The target is HRbin30_01740, a bacterial protein of the UPF0102 family. The starting nanobody sits on an arginine-rich site formed by a stretch of β-strand and a neighbouring helix. All structures and outcomes here are computed predictions, untested by experiment.

Target sequence: MRRKATSAATGAVGEAIACRFLESRGYRVIDRNVFCRAGELDLVAWQGDTLVFVEVKTRTSEGLRATVESVHPGKQRRLLRAAEAYLARAGLCPRETRFDVVIVTGVGEETSCTLIIGAFEDRH

Starting nanobody, the initial lead: DVQLVESGGGLVNPGGSLRLSCAASGRTFDDYSMGWFRQAPGKEREFVVAISLTGRTYDAVSLEGRFTISRDNAKNTVYLQINSLRPEDTAVYYCASAWLFSRSRLSRADAYDYWGQGTLVTVSS

In silico complex, binder last:
Amino acid sequence: MRRKATSAATGAVGEAIACRFLESRGYRVIDRNVFCRAGELDLVAWQGDTLVFVEVKTRTSEGLRATVESVHPGKQRRLLRAAEAYLARAGLCPRETRFDVVIVTGVGEETSCTLIIGAFEDRH
Amino acid sequence: DVQLVESGGGLVNPGGSLRLSCAASGRTFDDYSMGWFRQAPGKEREFVVAISLTGRTYDAVSLEGRFTISRDNAKNTVYLQINSLRPEDTAVYYCASAWLFSRSRLSRADAYDYWGQGTLVTVSS
């Protein structure tokens, strides 16, 4: 079962934490929770002239099990397609695009974030 | 092309409940996120509630739990359940669909691609 009883609430909290973390690192978050047929995007942010699509992964401090640094190839394809759709509809023409991952670990005041810059590349 | 037709509006007493329906024509309903807006006389159209194509729901900040959106992809239909109706809820209610939906755009009318003609809800005073 992929659905946890509190996943939606936990995911929203994790996304908010990731957003604050990224802004403290000089990113400017411009969108969240993008949905279209091609896929979903968690966060969209500028870092300088680069438009960055950020995948947010959450894990608890207890029972950490995941190799969370990579994004599965099927998910990568969906993210690439969703990013293309977003750019077309938002009317944005960035010099470069990039895909990052933020891993949010823990609960409450004991959360930490790990940023993986350029977690995968567009290899069409 | 997507056509949206709202129904279920009418005259209701304060404190009552009403369920609005929005029937979509076309085979692409599953590809769209859906929203409900309303427009009272002399006011701007305002966001009420939305549901993503994946089933996540989003409410206007001022919601008191009185407005619930749901979707039935098998029937190509979106519903709005309105409870504890108040005279202030009197408005034309519009269903809308968006091919691309996002947290920053969900309350903006210009983010939606197709609109219904609206259904009038009148709450007696």

What happens when the binder takes D31I and S102H together? The modelled interface deteriorates sharply. In the current lead, binder D31 in CDR1 forms a salt bridge with target R37, while S102 in CDR3 hydrogen-bonds to the target's own D31 and rests against V34. The mutant cannot be placed reliably, and either mutation could be responsible.

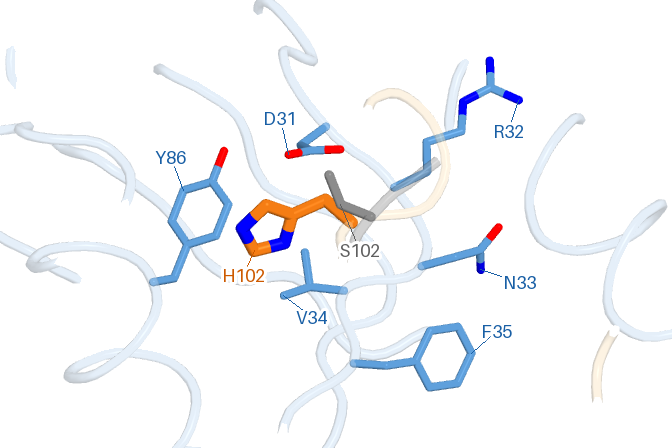
S102H overlaid on the earlier pose near target D31 and V34, with the old side chain gray, the new one orange and target residues blue. Dashes in these pictures mark polar contacts in a single prediction; the text goes by what most predictions agree on, which may be fewer bonds.

How does D31E fare on its own? The prediction hardly moves, and the lead stays. The binder's longer glutamate keeps the negative charge and the same salt bridge with target R37.

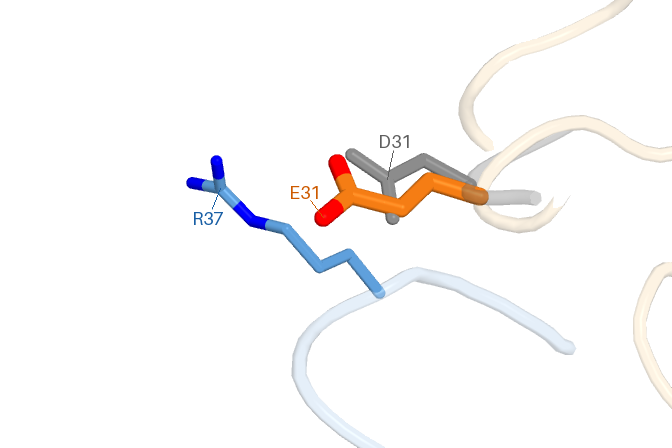
Binder mutation D31E beside target R37.

What does W99F do in CDR3? This mutant is a poorer predicted binder. W99 lies against A85 and R89 of the target helix, whereas phenylalanine only grazes target F35, C36 and R37. The larger indole ring seems better able to reach the helix.

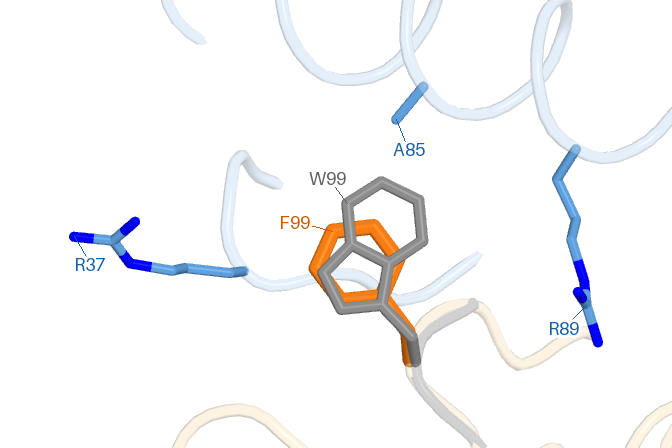
W99F with target R37, A85 and R89.

And F101Y, two positions along? It comes out far behind in the prediction, with no dependable pose. Binder F101 pairs its backbone with that of target F35 and also leans against that residue. Tyrosine adds only a hydroxyl, and the contacts do not explain so large a loss.

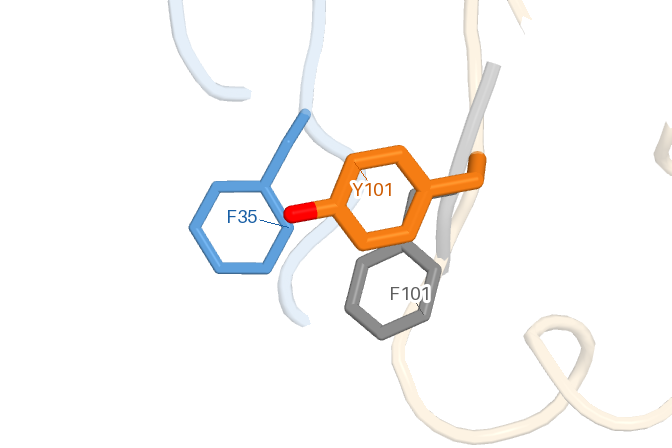
F101Y next to target F35.

What about Y58G with F101V? The pair is predicted to be very harmful. Binder Y58 in CDR2 and F101 both touch target F35, and with both rings removed the nanobody finds no settled position. The two effects cannot be separated.

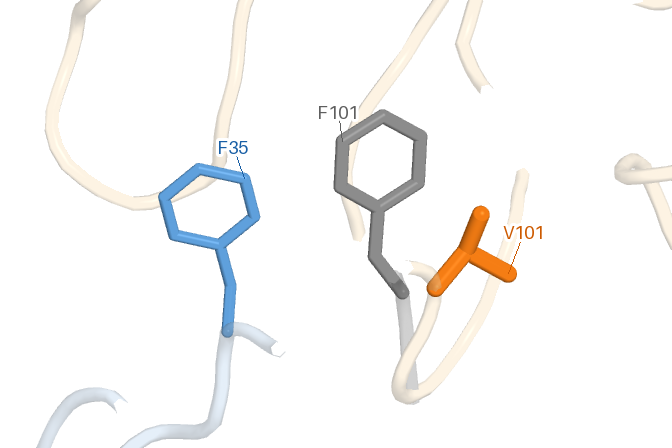
F101V, from the mutant with Y58G, beside target F35.

How does F101V do when paired with R56L? The predicted effect is strongly negative, and the pose is again uncertain. Binder R56 also lies against target F35, so this mutant too alters two neighbours of that ring, and neither can be singled out.

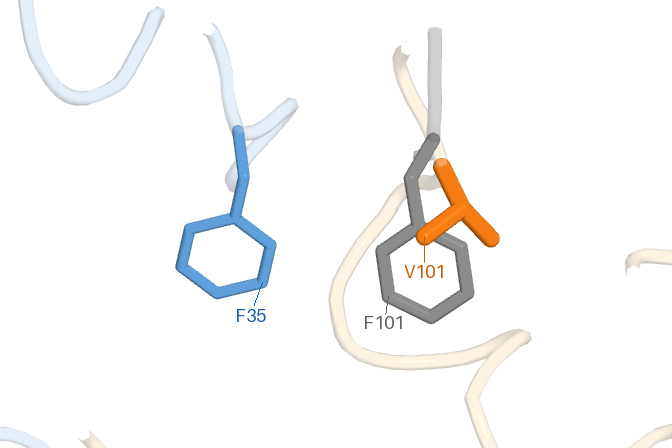
F101V, from the mutant with R56L, beside target F35.

What comes of reversing a CDR3 charge with R103D? The modelled interface improves, and this mutant becomes the current lead. Binder R103 places a positive charge close to target R32. Aspartate keeps the backbone pairing with R32 and the hydrogen bond to target N33, and adds packing against N33 and a backbone hydrogen bond to target D31. Relief of charge repulsion is a likely reason for the gain.

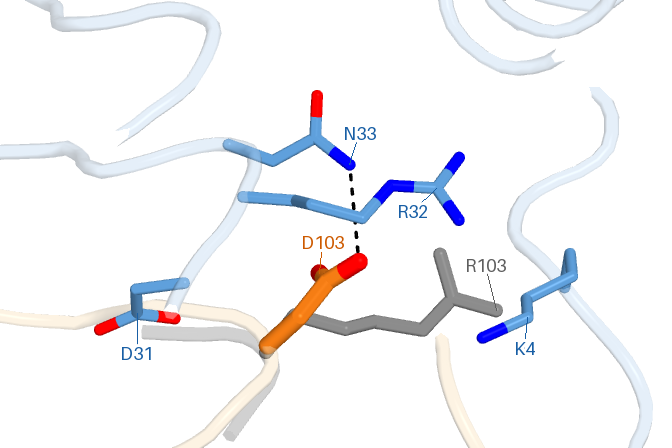
R103D among target K4, D31, R32 and N33.

How does this lead respond to F101L? It becomes a far poorer predicted binder. Leucine keeps the position hydrophobic but replaces the flat ring beside target F35, and no trustworthy pose emerges. Hydrophobicity alone appears insufficient here.

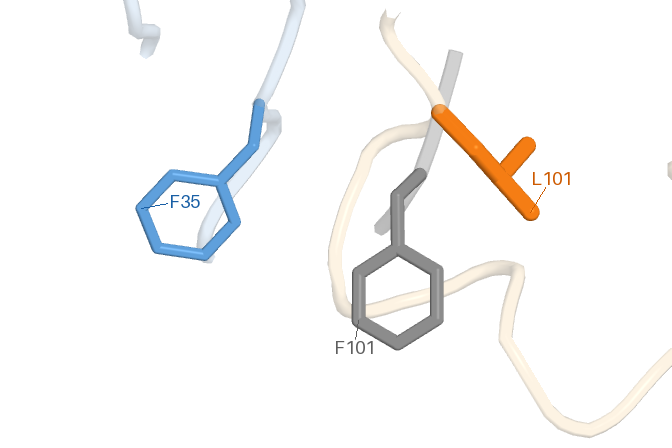
F101L overlaid on the earlier pose, with target F35.

What is the effect of T54N in CDR2? It is predicted to be harmless but brings no clear gain, so it is not kept. Threonine and asparagine, both small and polar, each sit against target F35.

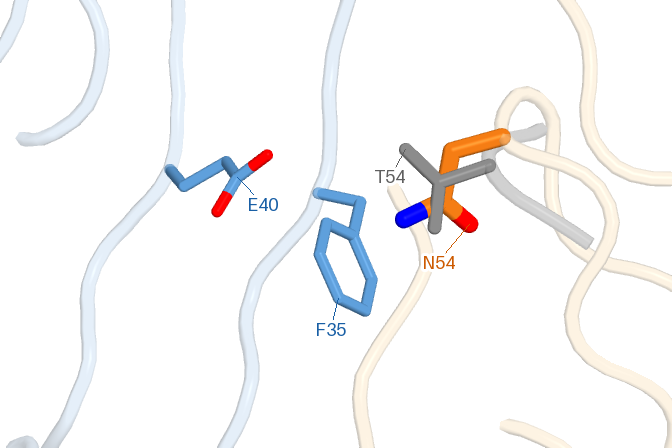
T54N near target F35 and E40.

What if T54N comes with R105F? The pair comes out ahead in the prediction, and both mutations join the current lead. Binder position 54 still touches target F35. Binder R105 lies against target R89 and hydrogen-bonds to its backbone; phenylalanine gives up that bond but spreads across Y86, R89 and A90 of the helix. Since T54N alone changes little, R105F probably supplies the gain, perhaps by covering more helix and removing a positive charge near R89.

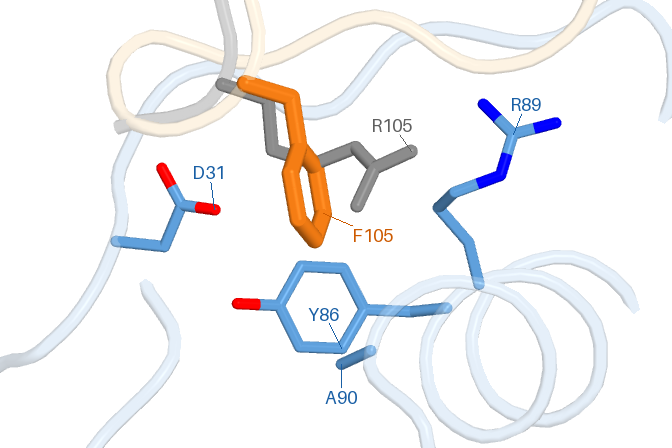
R105F with target D31, Y86, R89 and A90.

Where do D31F and S102K take the binder? It falls far behind in the prediction and cannot be positioned with confidence. The mutations remove the acid paired with target R37 and the small hydroxyl bonded to target D31. Lysine could in principle pair with that aspartate but may be too long, though its effect is not isolated.

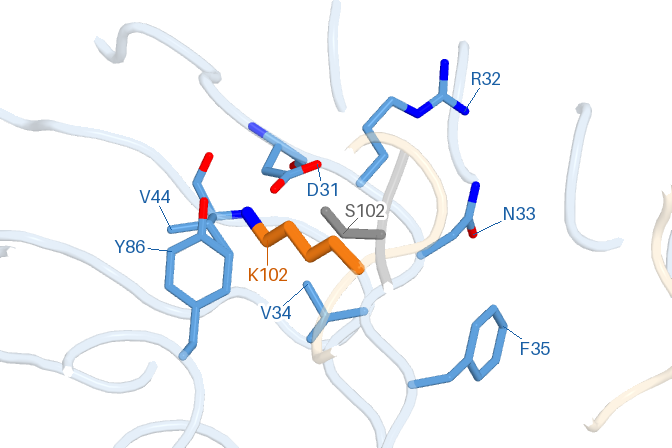
S102K overlaid on the earlier pose near target D31, V34 and Y86.

Does A109P in CDR3 make a difference? The prediction stays about level, and the lead is unchanged. Neither alanine nor proline makes lasting contact with the target from this position.

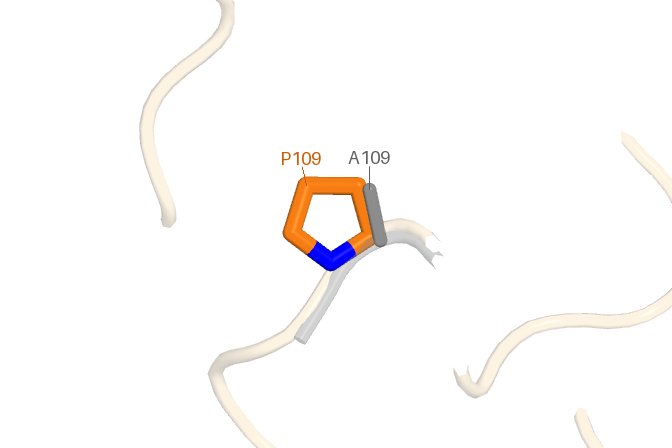
A109P, with no target residue near enough to draw.

What do R56Y and F101I do together? They give a better predicted binder, which becomes the current lead. In the preceding lead, binder R56 hydrogen-bonds to target N33, and F101 holds target F35 only through the backbone. Isoleucine preserves that bond, while Y56 settles against target R3, A5 and F35.

Nearby binder residues also engage the target's N-terminal segment: T57 and D59 pair backbones with target K4 and R2, and Y58 touches R3. This strand-like pairing may explain the gain, but neither mutation is tested alone. The contacts leave open why isoleucine is accepted at 101 when mutants with similar side chains fare badly.

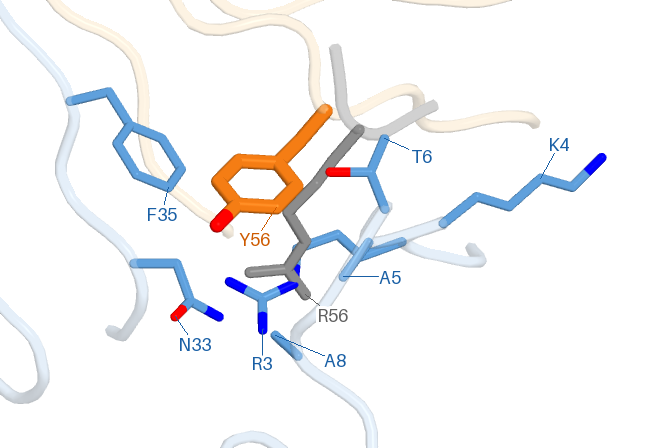
R56Y with target R3, K4, A5, N33 and F35.

How do L100W and S102M affect this lead? The modelled interface deteriorates badly, leaving no reliable pose. Binder L100 nestles between the target's strand (V34, C36) and helix (A85, Y86, R89), with S102 bonded to target D31 close by. Both replacements are bulkier, so crowding at either position is plausible.

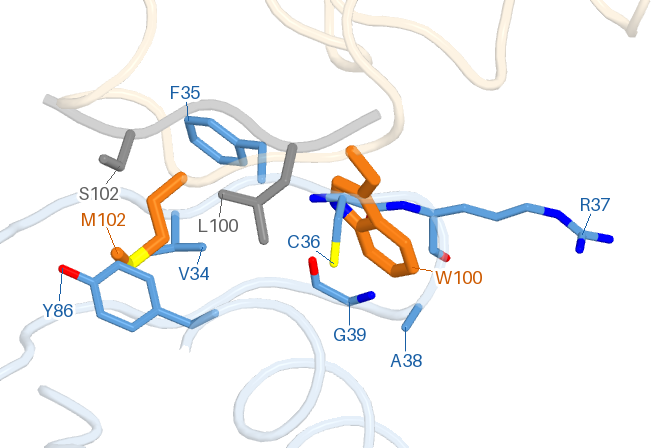
L100W and S102M overlaid on the earlier pose near target V34, C36 and Y86.

What does D31S do to the binder? The predicted effect is roughly neutral, and the lead keeps its aspartate. Serine still touches target R37 without the salt bridge, so that bridge seems dispensable. This hints that the earlier paired mutations at binder 31 and 102 suffer mainly from position 102, although a hydrophobic residue at 31 could carry its own cost.

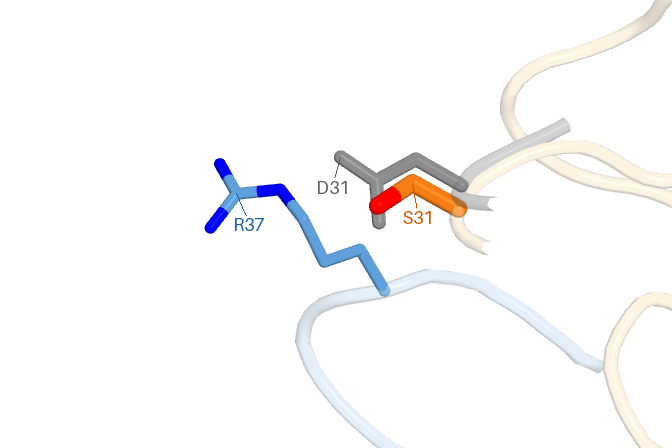
Binder mutation D31S beside target R37.

The best design overall carries T54N, R56Y, F101I, R103D and R105F. It comes out far ahead of the start in the prediction, with a confidently modelled interface.

Final nanobody: DVQLVESGGGLVNPGGSLRLSCAASGRTFDDYSMGWFRQAPGKEREFVVAISLNGYTYDAVSLEGRFTISRDNAKNTVYLQINSLRPEDTAVYYCASAWLISDSFLSRADAYDYWGQGTLVTVSS

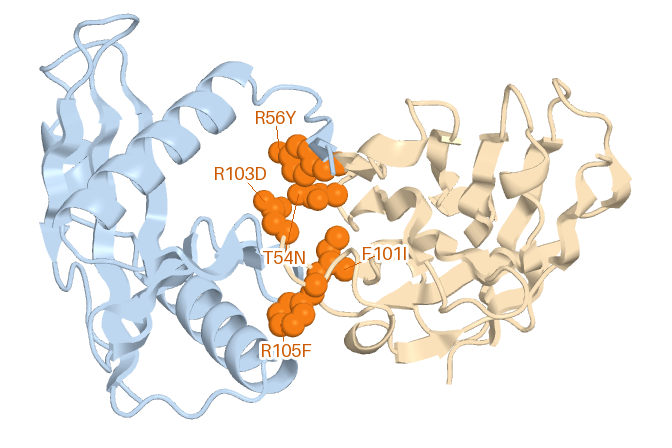
The final complex, with the target pale blue, the binder pale orange and the mutated side chains as orange spheres.

For this target, the predictions favor a CDR3 that pairs with the strand backbone through positions 101 and 103 while covering the helix with hydrophobic side chains: tryptophan at 99, leucine at 100 and phenylalanine at 105. They prefer aspartate to arginine at 103, beside target R32, and the best design keeps small serines at 102 and 104 to hydrogen-bond with target D31. In CDR2 they favor tyrosine at 56, in combination with isoleucine at 101, with binder residues 52 to 54 against target F35 and 57 to 59 along the target's N-terminal segment.

Binder position 31 tolerates glutamate or serine, and 109 tolerates proline. The predictions argue against shrinking W99, placing positive charge beside the target's arginines and, less certainly, adding bulk at 100 or 102. Position 101 needs particular care, since every mutant altered there falls far behind except the one combining F101I with R56Y.